Mutating a nanobody against a Bacteroidales fructan hydrolase

The target is a fructan hydrolase from Bacteroidales, possibly a single domain of it: MEKTSRTYYAWVARDKRGTLRLFDKKPVRFKWFGEWSQCLVNLNPDDFPDVTWEDGPQRVELKMKLINE

The starting nanobody, numbered sequentially along its chain like the target: QVQLQESGGGLVQAGGSLRLSCTASGRTSNINSYGWFRQAPGKEREFVATVAVNRPRTDYADSVKGRFTISRDNAKNTVYLQMNSLKPEDTAVYYCAAEVLVGEDSDDTKDYWGQGTQVTVSS

Predicted complex (target, then binder):
Amino acid sequence: MEKTSRTYYAWVARDKRGTLRLFDKKPVRFKWFGEWSQCLVNLNPDDFPDVTWEDGPQRVELKMKLINE
Amino acid sequence: QVQLQESGGGLVQAGGSLRLSCTASGRTSNINSYGWFRQAPGKEREFVATVAVNRPRTDYADSVKGRFTISRDNAKNTVYLQMNSLKPEDTAVYYCAAEVLVGEDSDDTKDYWGQGTQVTVSS
């Protein structure tokens, strides 16, 4: 049984200009800015290429494991 | 429901200044952002400026950057547009808008609009 692996849930959303962002809580649309609320980090825009500005926030899994190998 | 009331429009010479105000009433606690838009006769409504309610973020259309300043007073539910160095091309009806969150844990918003205030810039 692997006790050091953790799964968390998060959100991704894409700005109108194409930036893909990761959020710990469901983000809020600022439509006149073309942006979502403050994120944890920007992702590679080619991650989840089917997620669009119009789609809104999408649920994702974050799997984390301590690196000691 | 949110109601928006603009004021401060009028006739001004080119190079002059005006300050528009817009006061929100009703269920104002979920206002996410304010915006100013304008519409000249025969043209589509265009974005002018926006300000977020809960962070120090503003944005402007390129045509007004450096001349117009949006600001807000959250305690009064009021947004302002300071318009300096006005040009005849700025002549339009100016609309205040509010982007309001429609529900708990929702990314959905609803737009509320004022009735507009006329700004006329003479050469």
């Amino acid at each position: 049984m692997e006790k050091t692996s953790r799964t968390y849930y998060a959100w991704v959303a894409r700005d109108k200009r194409g930036t893909l962002r990761l959020f710990d809580k469901k983000p809020v649309r600022f439509k006149w800015f073309g942006e979502w609320s403050q994120c944890l980090v920007n992702l590679n825009p080619d991650d989840f290429p089917d997620v669009t500005w119009e789609d809104g926030p999408q649920r994702v899994e974050l799997k984390m494991k301590l690196i000691n190998e | 429901q949110v109601q928006l009331q603009e004021s401060g429009g009028g006739l001004v010479q080119a190079g002059g200044s005006l300050r528009l105000s817009c006061t929100a009433s009703g269920r104002t606690s979920n206002i996410n952002s304010y915006g100013w838009f304008r519409q000249a006769p025969g043209k589509e409504r265009e974005f002018v400026a926006t300000v977020a309610v809960n962070r120090p973020r503003t944005d402007y259309a390129d045509s007004v950057k450096g001349r117009f300043t949006i600001s807000r007073d959250n305690a009064k539910n009021t947004v302002y547009l300071q318009m300096n160095s006005l040009k005849p091309e700025d002549t339009a009806v100016y609309y205040c808008a509010a982007e309001v969150l429609v529900g708990e844990d929702s990314d959905d918003t609803k737009d509320y609009w004022g009735q507009g205030t006329q700004v006329t810039v003479s050469s």

Every structure here is computed, and every verdict on binding is a prediction drawn from those structures, not a measurement.

Does D108E leave the nanobody binding better or worse than the reference, meaning the best design so far, at present the starting one? Binder D108, in CDR3, has no steady contact with the target.

Prediction: Neither; binding looks about equal. E108 finds no partner either, and binder D107 loses contact with target W36. Lengthening an unengaged acid seems to offer little. The mutation is dropped, as happens whenever a candidate fails to beat the reference.

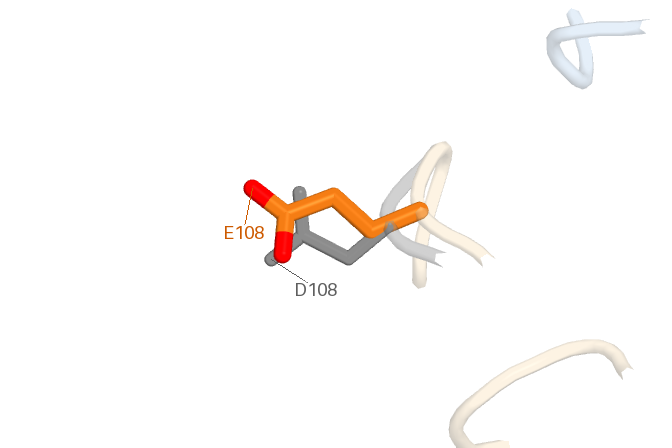
D108E, with no target residue near enough to draw; close-ups show old side chains in gray, new ones in orange and target residues in blue. Throughout, dashed lines are the polar contacts of just the one model drawn; some don't hold up in repeat predictions, and the text doesn't count them.

Does G35M hurt binding? Binder G35, in CDR1, only grazes target W32.

Prediction: Yes, binding suffers. The candidate cannot be placed on the target with confidence, so its contacts are unknown. Glycine may leave room for the tryptophan that methionine would take up.

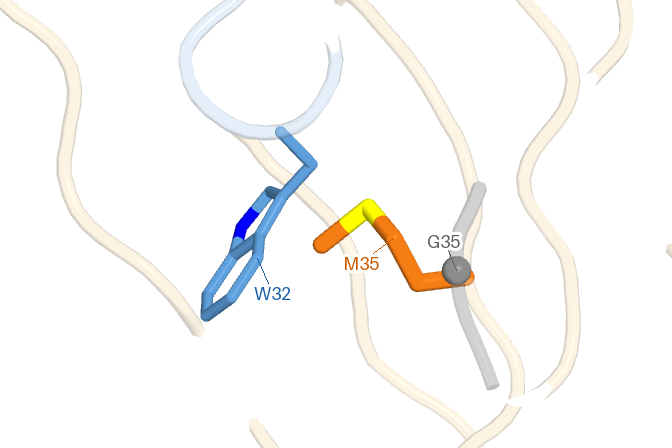
G35M beside target W32.

Good or bad for binding: R55E+D107S? Binder R55, in CDR2, brushes target F30, S37 and Q38. Binder D107, in CDR3, forms salt bridges with target K26 and R29 and rests against W36 and P57.

Prediction: Neither good nor bad. E55 settles against target F30 and S37 and hydrogen-bonds to the Q38 backbone, while binder R57 also reaches F30. S107 keeps the W36 and P57 contacts but loses the salt bridges. Gains and losses may cancel, and neither mutation is kept.

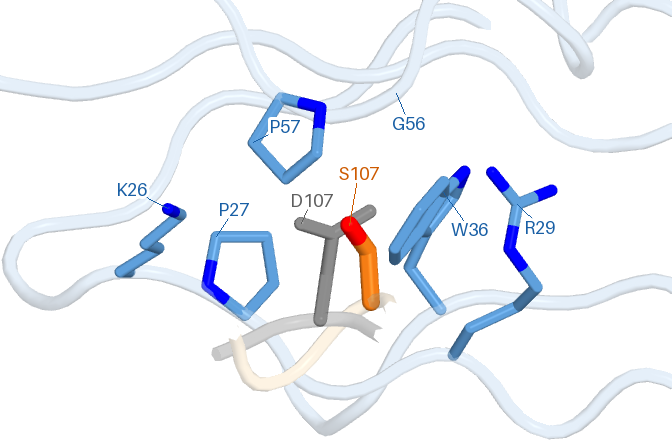
D107S with target K26, P27, R29, W36, G56 and P57.

Is binding better or worse with N32K+D107S? Binder N32, in CDR1, hydrogen-bonds to the backbone of target R29 and lies against F30. Binder D107 has its salt bridges to target K26 and R29.

Prediction: Better, and this candidate becomes the reference. K32 keeps only the F30 contact. S107 hydrogen-bonds to the target backbone at P27, pairs backbone to backbone with R29 and still touches P57, while binder D108 takes over the R29 salt bridge. The small serine may let CDR3 sit closer, though neither mutation can be credited alone.

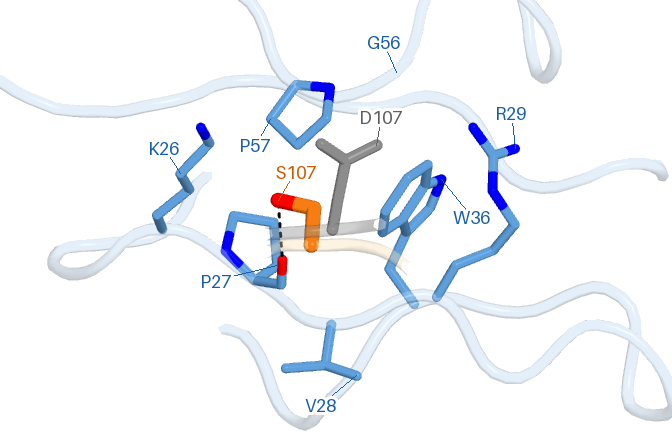
D107S with target K26, P27, V28, R29, W36, G56 and P57.

Is D59I harmful to binding? Binder D59, in CDR2, lies against target F33.

Prediction: No, it is essentially neutral. I59 touches the same ring. A hydrophobic side chain might seem the better partner for phenylalanine, but this position appears not to reward it.

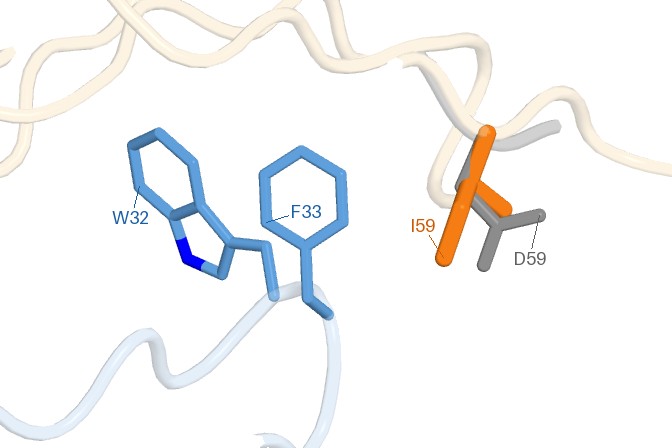
D59I near target W32 and F33.

Is R57L good or bad for binding? Binder R57, in CDR2, rests on target F33 and forms a salt bridge with E35.

Prediction: Bad. L57 keeps the F33 contact but cannot pair with E35. Arginine offers both a hydrocarbon stem for the ring and a charged tip for the acid, and losing the tip probably explains the decline.

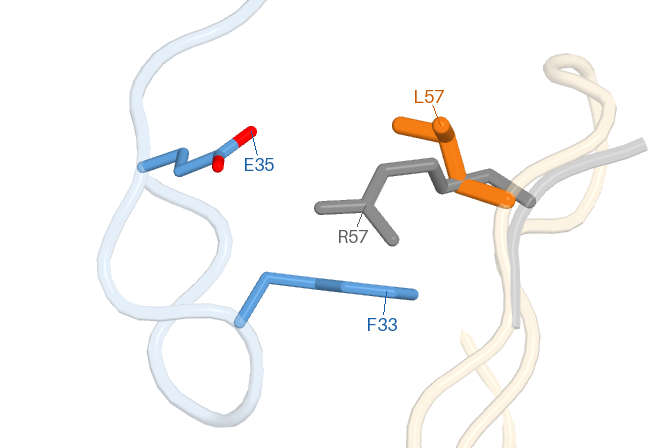
R57L with target F33 and E35.

With Y34R, does the nanobody bind the target better or worse than the reference does? Binder Y34, in CDR1, has only glancing contact with target W32.

Prediction: Worse. R34 is just as marginal a partner for W32, so the contacts do not explain the result. The tyrosine may help support the nanobody's own loops.

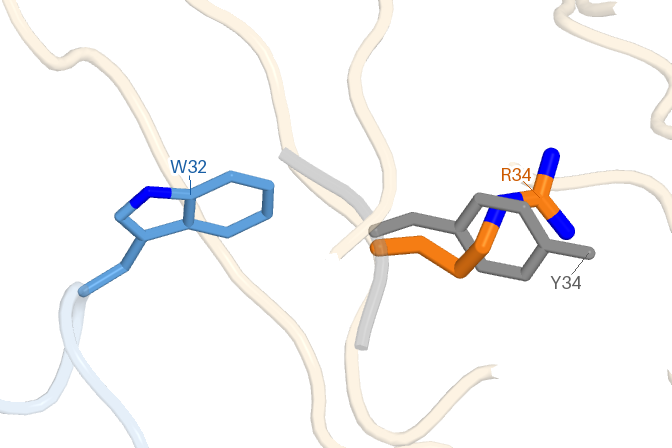
Y34R near target W32.

Does R55E on its own hurt binding? Binder R55 still only skims target F30, S37 and Q38.

Prediction: No, it actually helps, and R55E joins the reference. E55 fits against these residues and hydrogen-bonds to the Q38 backbone. Binder A52 and R57 gain contact with target F30 as binder K32 loses it, and R57 adds a hydrogen bond to the W36 backbone. Glutamate can accept a bond from a backbone amide, which arginine's side chain cannot, and this may seat CDR2 more snugly.

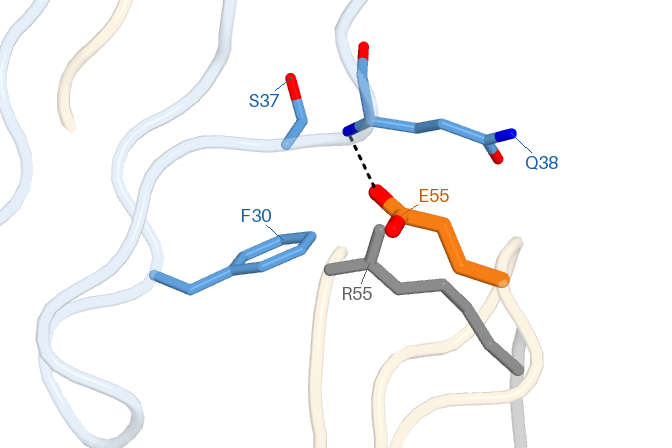
R55E with target F30, S37 and Q38.

Good or bad for binding: Y34V+R57M+D108Y? Binder Y34 grazes target W32, and binder D108 pairs with target R29. Binder R57 touches target F30 and F33, pairs with E35 and bonds to the W36 backbone.

Prediction: Bad, by a wide margin. V34 remains peripheral, M57 retains only F33, and Y108 has no steady partner. Binder E55 also lets go of target S37 and Q38. New contacts elsewhere, including a salt bridge from binder D105 to target K26, do not compensate. The lost polar interactions are a likely cause, but the blame cannot be divided.

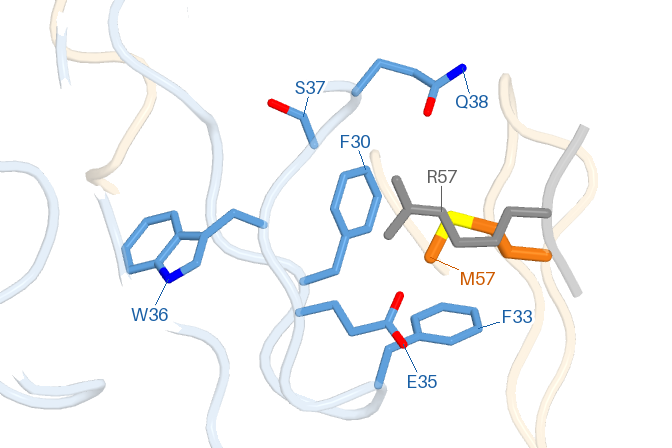
R57M with target F30, F33, E35, W36, S37 and Q38.

Does the nanobody bind better or worse with N30S? Binder N30, in CDR1, makes no lasting contact with the target.

Prediction: Neither; the two look about level. S30 stays clear of the target too, so exchanging small polar residues here probably matters little.

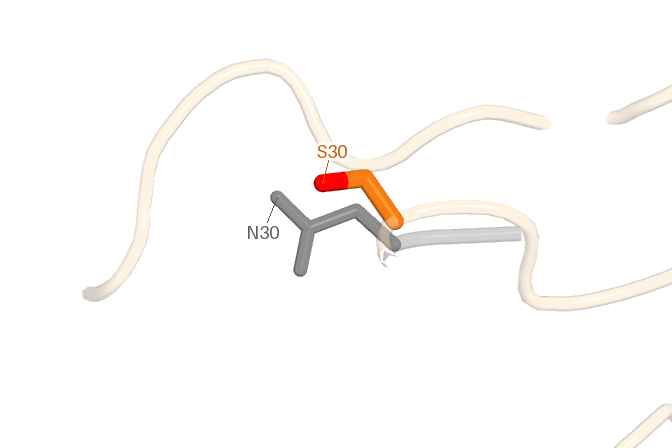
N30S, with no target residue close enough to draw.

Does T109D weaken binding? Binder T109, in CDR3, hydrogen-bonds to target K31 through both its backbone and its side chain.

Prediction: Yes, binding suffers. An acid near lysine sounds attractive, yet D109 loses K31 and only brushes R29. Binder K32 and S106 gain bonds to the target R29 backbone, but binder E55 loses its F30 and S37 contacts and its Q38 bond. Aspartate seems to fit poorly enough to shift the wider interface.

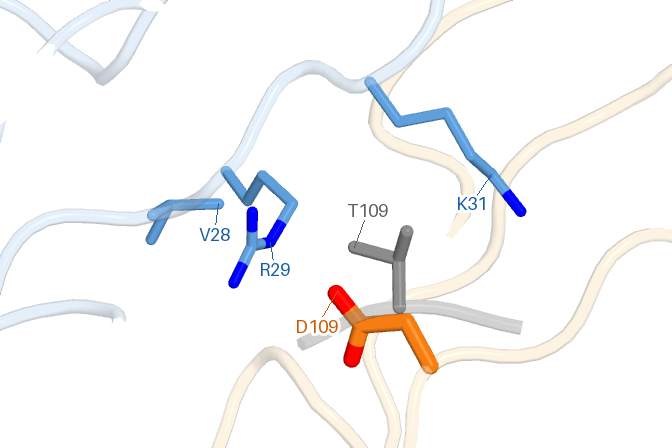
T109D with target V28, R29 and K31.

Is L101Q+G103S+D108E good or bad for binding? In the binder's CDR3, L101 leans on target V28, G103 has no steady partner, and D108 forms a salt bridge with target R29.

Prediction: Good, and all three mutations enter the reference. Q101 only skims V28, S103 stays off the target, and E108 keeps the salt bridge. Binder K32 loses contact with target V28, and binder S107 loses its bond to the P27 backbone. These contacts do not explain the gain. D108E was neutral earlier, but it had no salt bridge then, so its share is unknown.

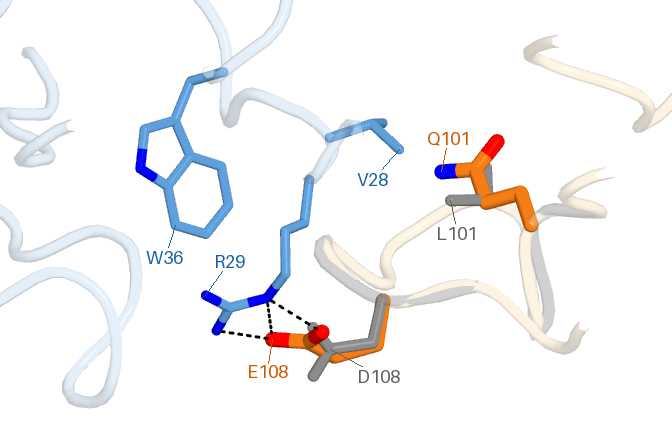
D108E and L101Q with target V28, R29 and W36.

Does T109A leave the nanobody binding better or worse than the reference? Binder T109 still holds target K31 by backbone and side-chain hydrogen bonds.

Prediction: Much worse. A109 hardly reaches K31. Binder K32 and S33 pick up contacts along target V28 to F30, but binder A52 and E55 lose F30, and E55 loses its Q38 bond. Either threonine's hydroxyl or its branched bulk could be what is missing.

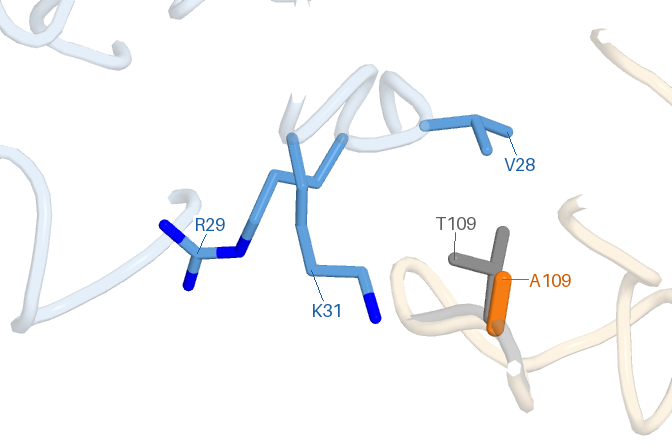
T109A with target V28, R29 and K31.

Does E55P+R57Q cost any binding? Binder E55 touches target F30 and Q38 and bonds to the Q38 backbone. Binder R57 engages target F30, F33, E35 and the W36 backbone.

Prediction: Yes, binding declines. P55 merely touches Q38, and Q57 touches only F33. Proline's side chain cannot hydrogen-bond and glutamine has no charge for E35, so CDR2 probably loses its polar anchors, though the two effects are not separated.

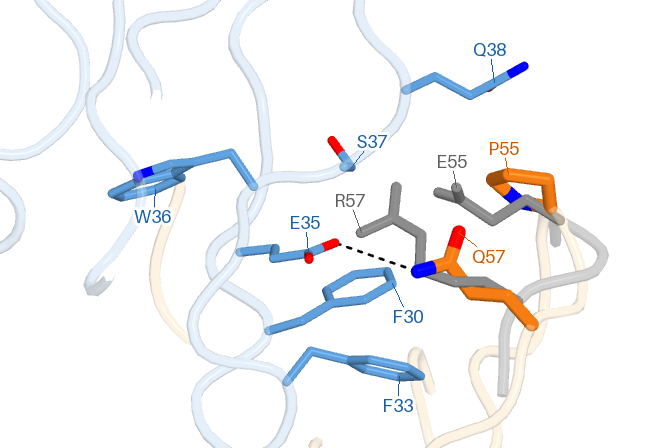
R57Q and E55P with target F30, F33, E35, W36, S37 and Q38.

Good or bad for binding: D59S+S107Q+E108R? Binder D59 touches target F33, and binder E108 pairs with target R29. Binder S107 lies against target K26 and P57 and bonds backbone to backbone with R29.

Prediction: Very bad. S59 keeps F33, but Q107 loses the backbone bond and rests on W36 and P57, while R108 has no steady partner. Binder E55 also loses target Q38. Reversing the charge beside R29 and enlarging residue 107 could both contribute.

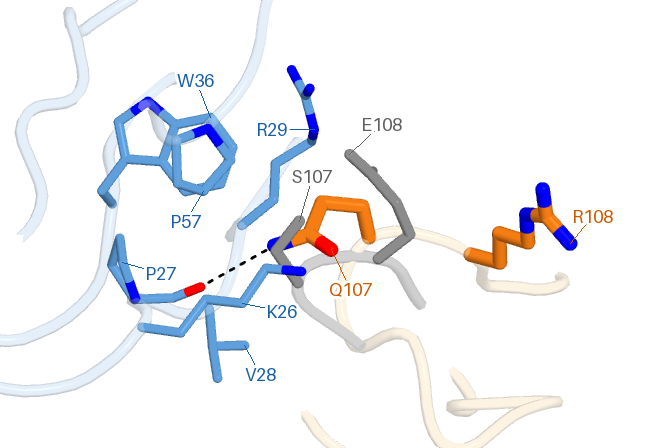
S107Q and E108R with target K26, P27, V28, R29, W36 and P57.

Is binding better or worse with E99L+Q101F? Binder E99, in CDR3, lies along target F30, K31 and W32, with a salt bridge to K31 and a hydrogen bond to its backbone. Binder Q101 grazes target V28.

Prediction: Far worse. L99 still touches K31 and W32 but makes no polar bonds, and binder T109 loses its bonds to K31 too. F101 sits against V28, and binder S107 regains the target P27 backbone. The added hydrophobic contact apparently cannot replace the network around K31.

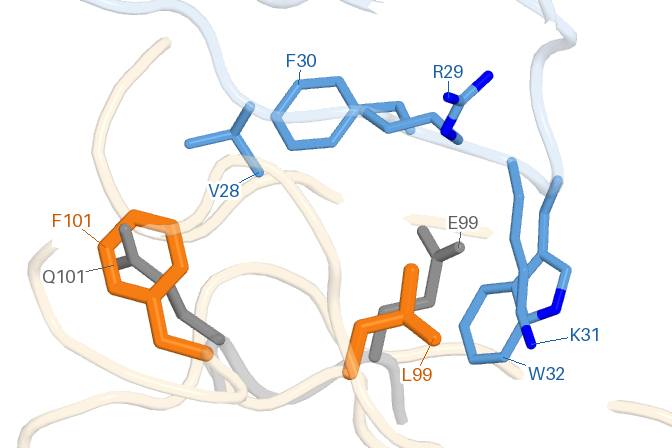
E99L and Q101F with target V28, R29, F30, K31 and W32.

Does V51W+A97T+D111W hurt binding? Binder V51, in CDR2, brushes target F33. In the binder's CDR3, A97 sits against target W32 and D111 forms a salt bridge with target K31.

Prediction: Yes, severely. No reliable placement on the target emerges. Crowding near W32, loss of the K31 salt bridge and disruption of the nanobody by bulky tryptophans are all possible, and none is singled out.

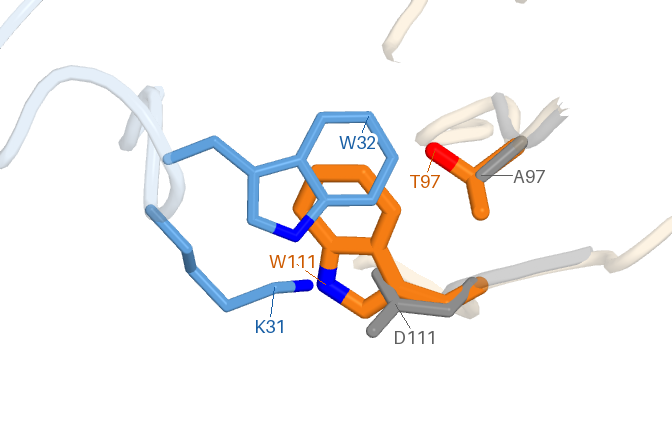
D111W and A97T laid onto the reference's pose, with target K31 and W32.

Is T109V good or bad for binding? Binder T109 has its hydrogen bonds to target K31.

Prediction: Neither good nor bad, so threonine stays. V109 gives up the hydrogen bonds but nestles against K31. Valine shares threonine's size and branching, while alanine and aspartate, which both did worse, have different shapes. Fit therefore seems to matter more than the hydroxyl.

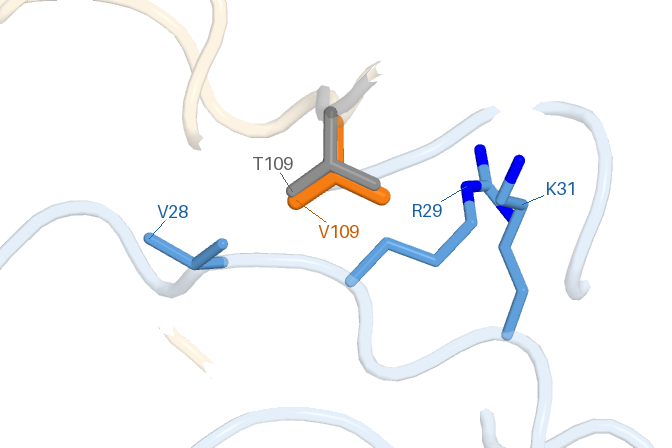
T109V with target V28, R29 and K31.

Does A52T+S106T leave the nanobody binding better or worse than the reference? Binder A52, in CDR2, touches target F30 and F33. Binder S106, in CDR3, skims target V28.

Prediction: Worse. T52 keeps F30 but loses F33, binder E55 loses target F30, and T106 remains marginal. Threonine may be too large for the space by the rings, although an effect of S106T cannot be excluded.

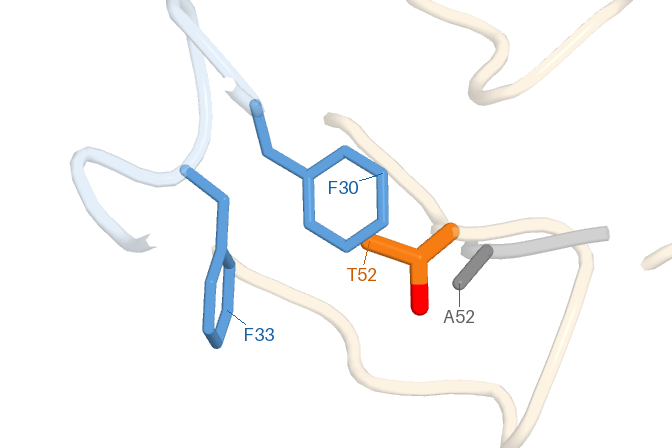
A52T with target F30 and F33.

The best design overall carries N32K+R55E+L101Q+G103S+D107S+D108E. It is predicted to bind far better than the starting nanobody, with moderate confidence in the modelled interface.

Its sequence is: QVQLQESGGGLVQAGGSLRLSCTASGRTSNIKSYGWFRQAPGKEREFVATVAVNEPRTDYADSVKGRFTISRDNAKNTVYLQMNSLKPEDTAVYYCAAEVQVSEDSSETKDYWGQGTQVTVSS

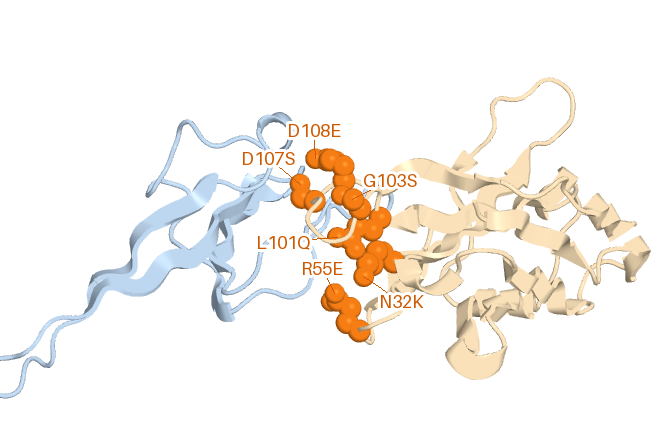
The final complex, with the target in pale blue, the binder in pale orange and side chains that differ from the start as orange spheres.

The predictions favor a binder that cradles the target's loop residues F30, W32 and F33 while pairing with the charges around them. Binder F37, T50 and A97 meet target W32, and binder T50, A52 and D59 meet F33. Small residues appear preferable at binder 35 and perhaps 52 and 97, whereas 59 accepts isoleucine. In CDR2, the favored residues are glutamate at 55 for the target's Q38 backbone and arginine at 57 for its aromatic rings, E35 and the W36 backbone.

In CDR3, the predictions favor acids at 99 and 111 for target K31 and at 108 for target R29, along with a small serine at 107 beside the target backbone, although these preferences rest on combined mutations. Binder 109 suits a compact branched residue, threonine or valine. The changes to avoid are added bulk near the target's rings, replacement of binder Y34, alanine or aspartate at 109, and trading the charged anchors for hydrophobic or oppositely charged side chains.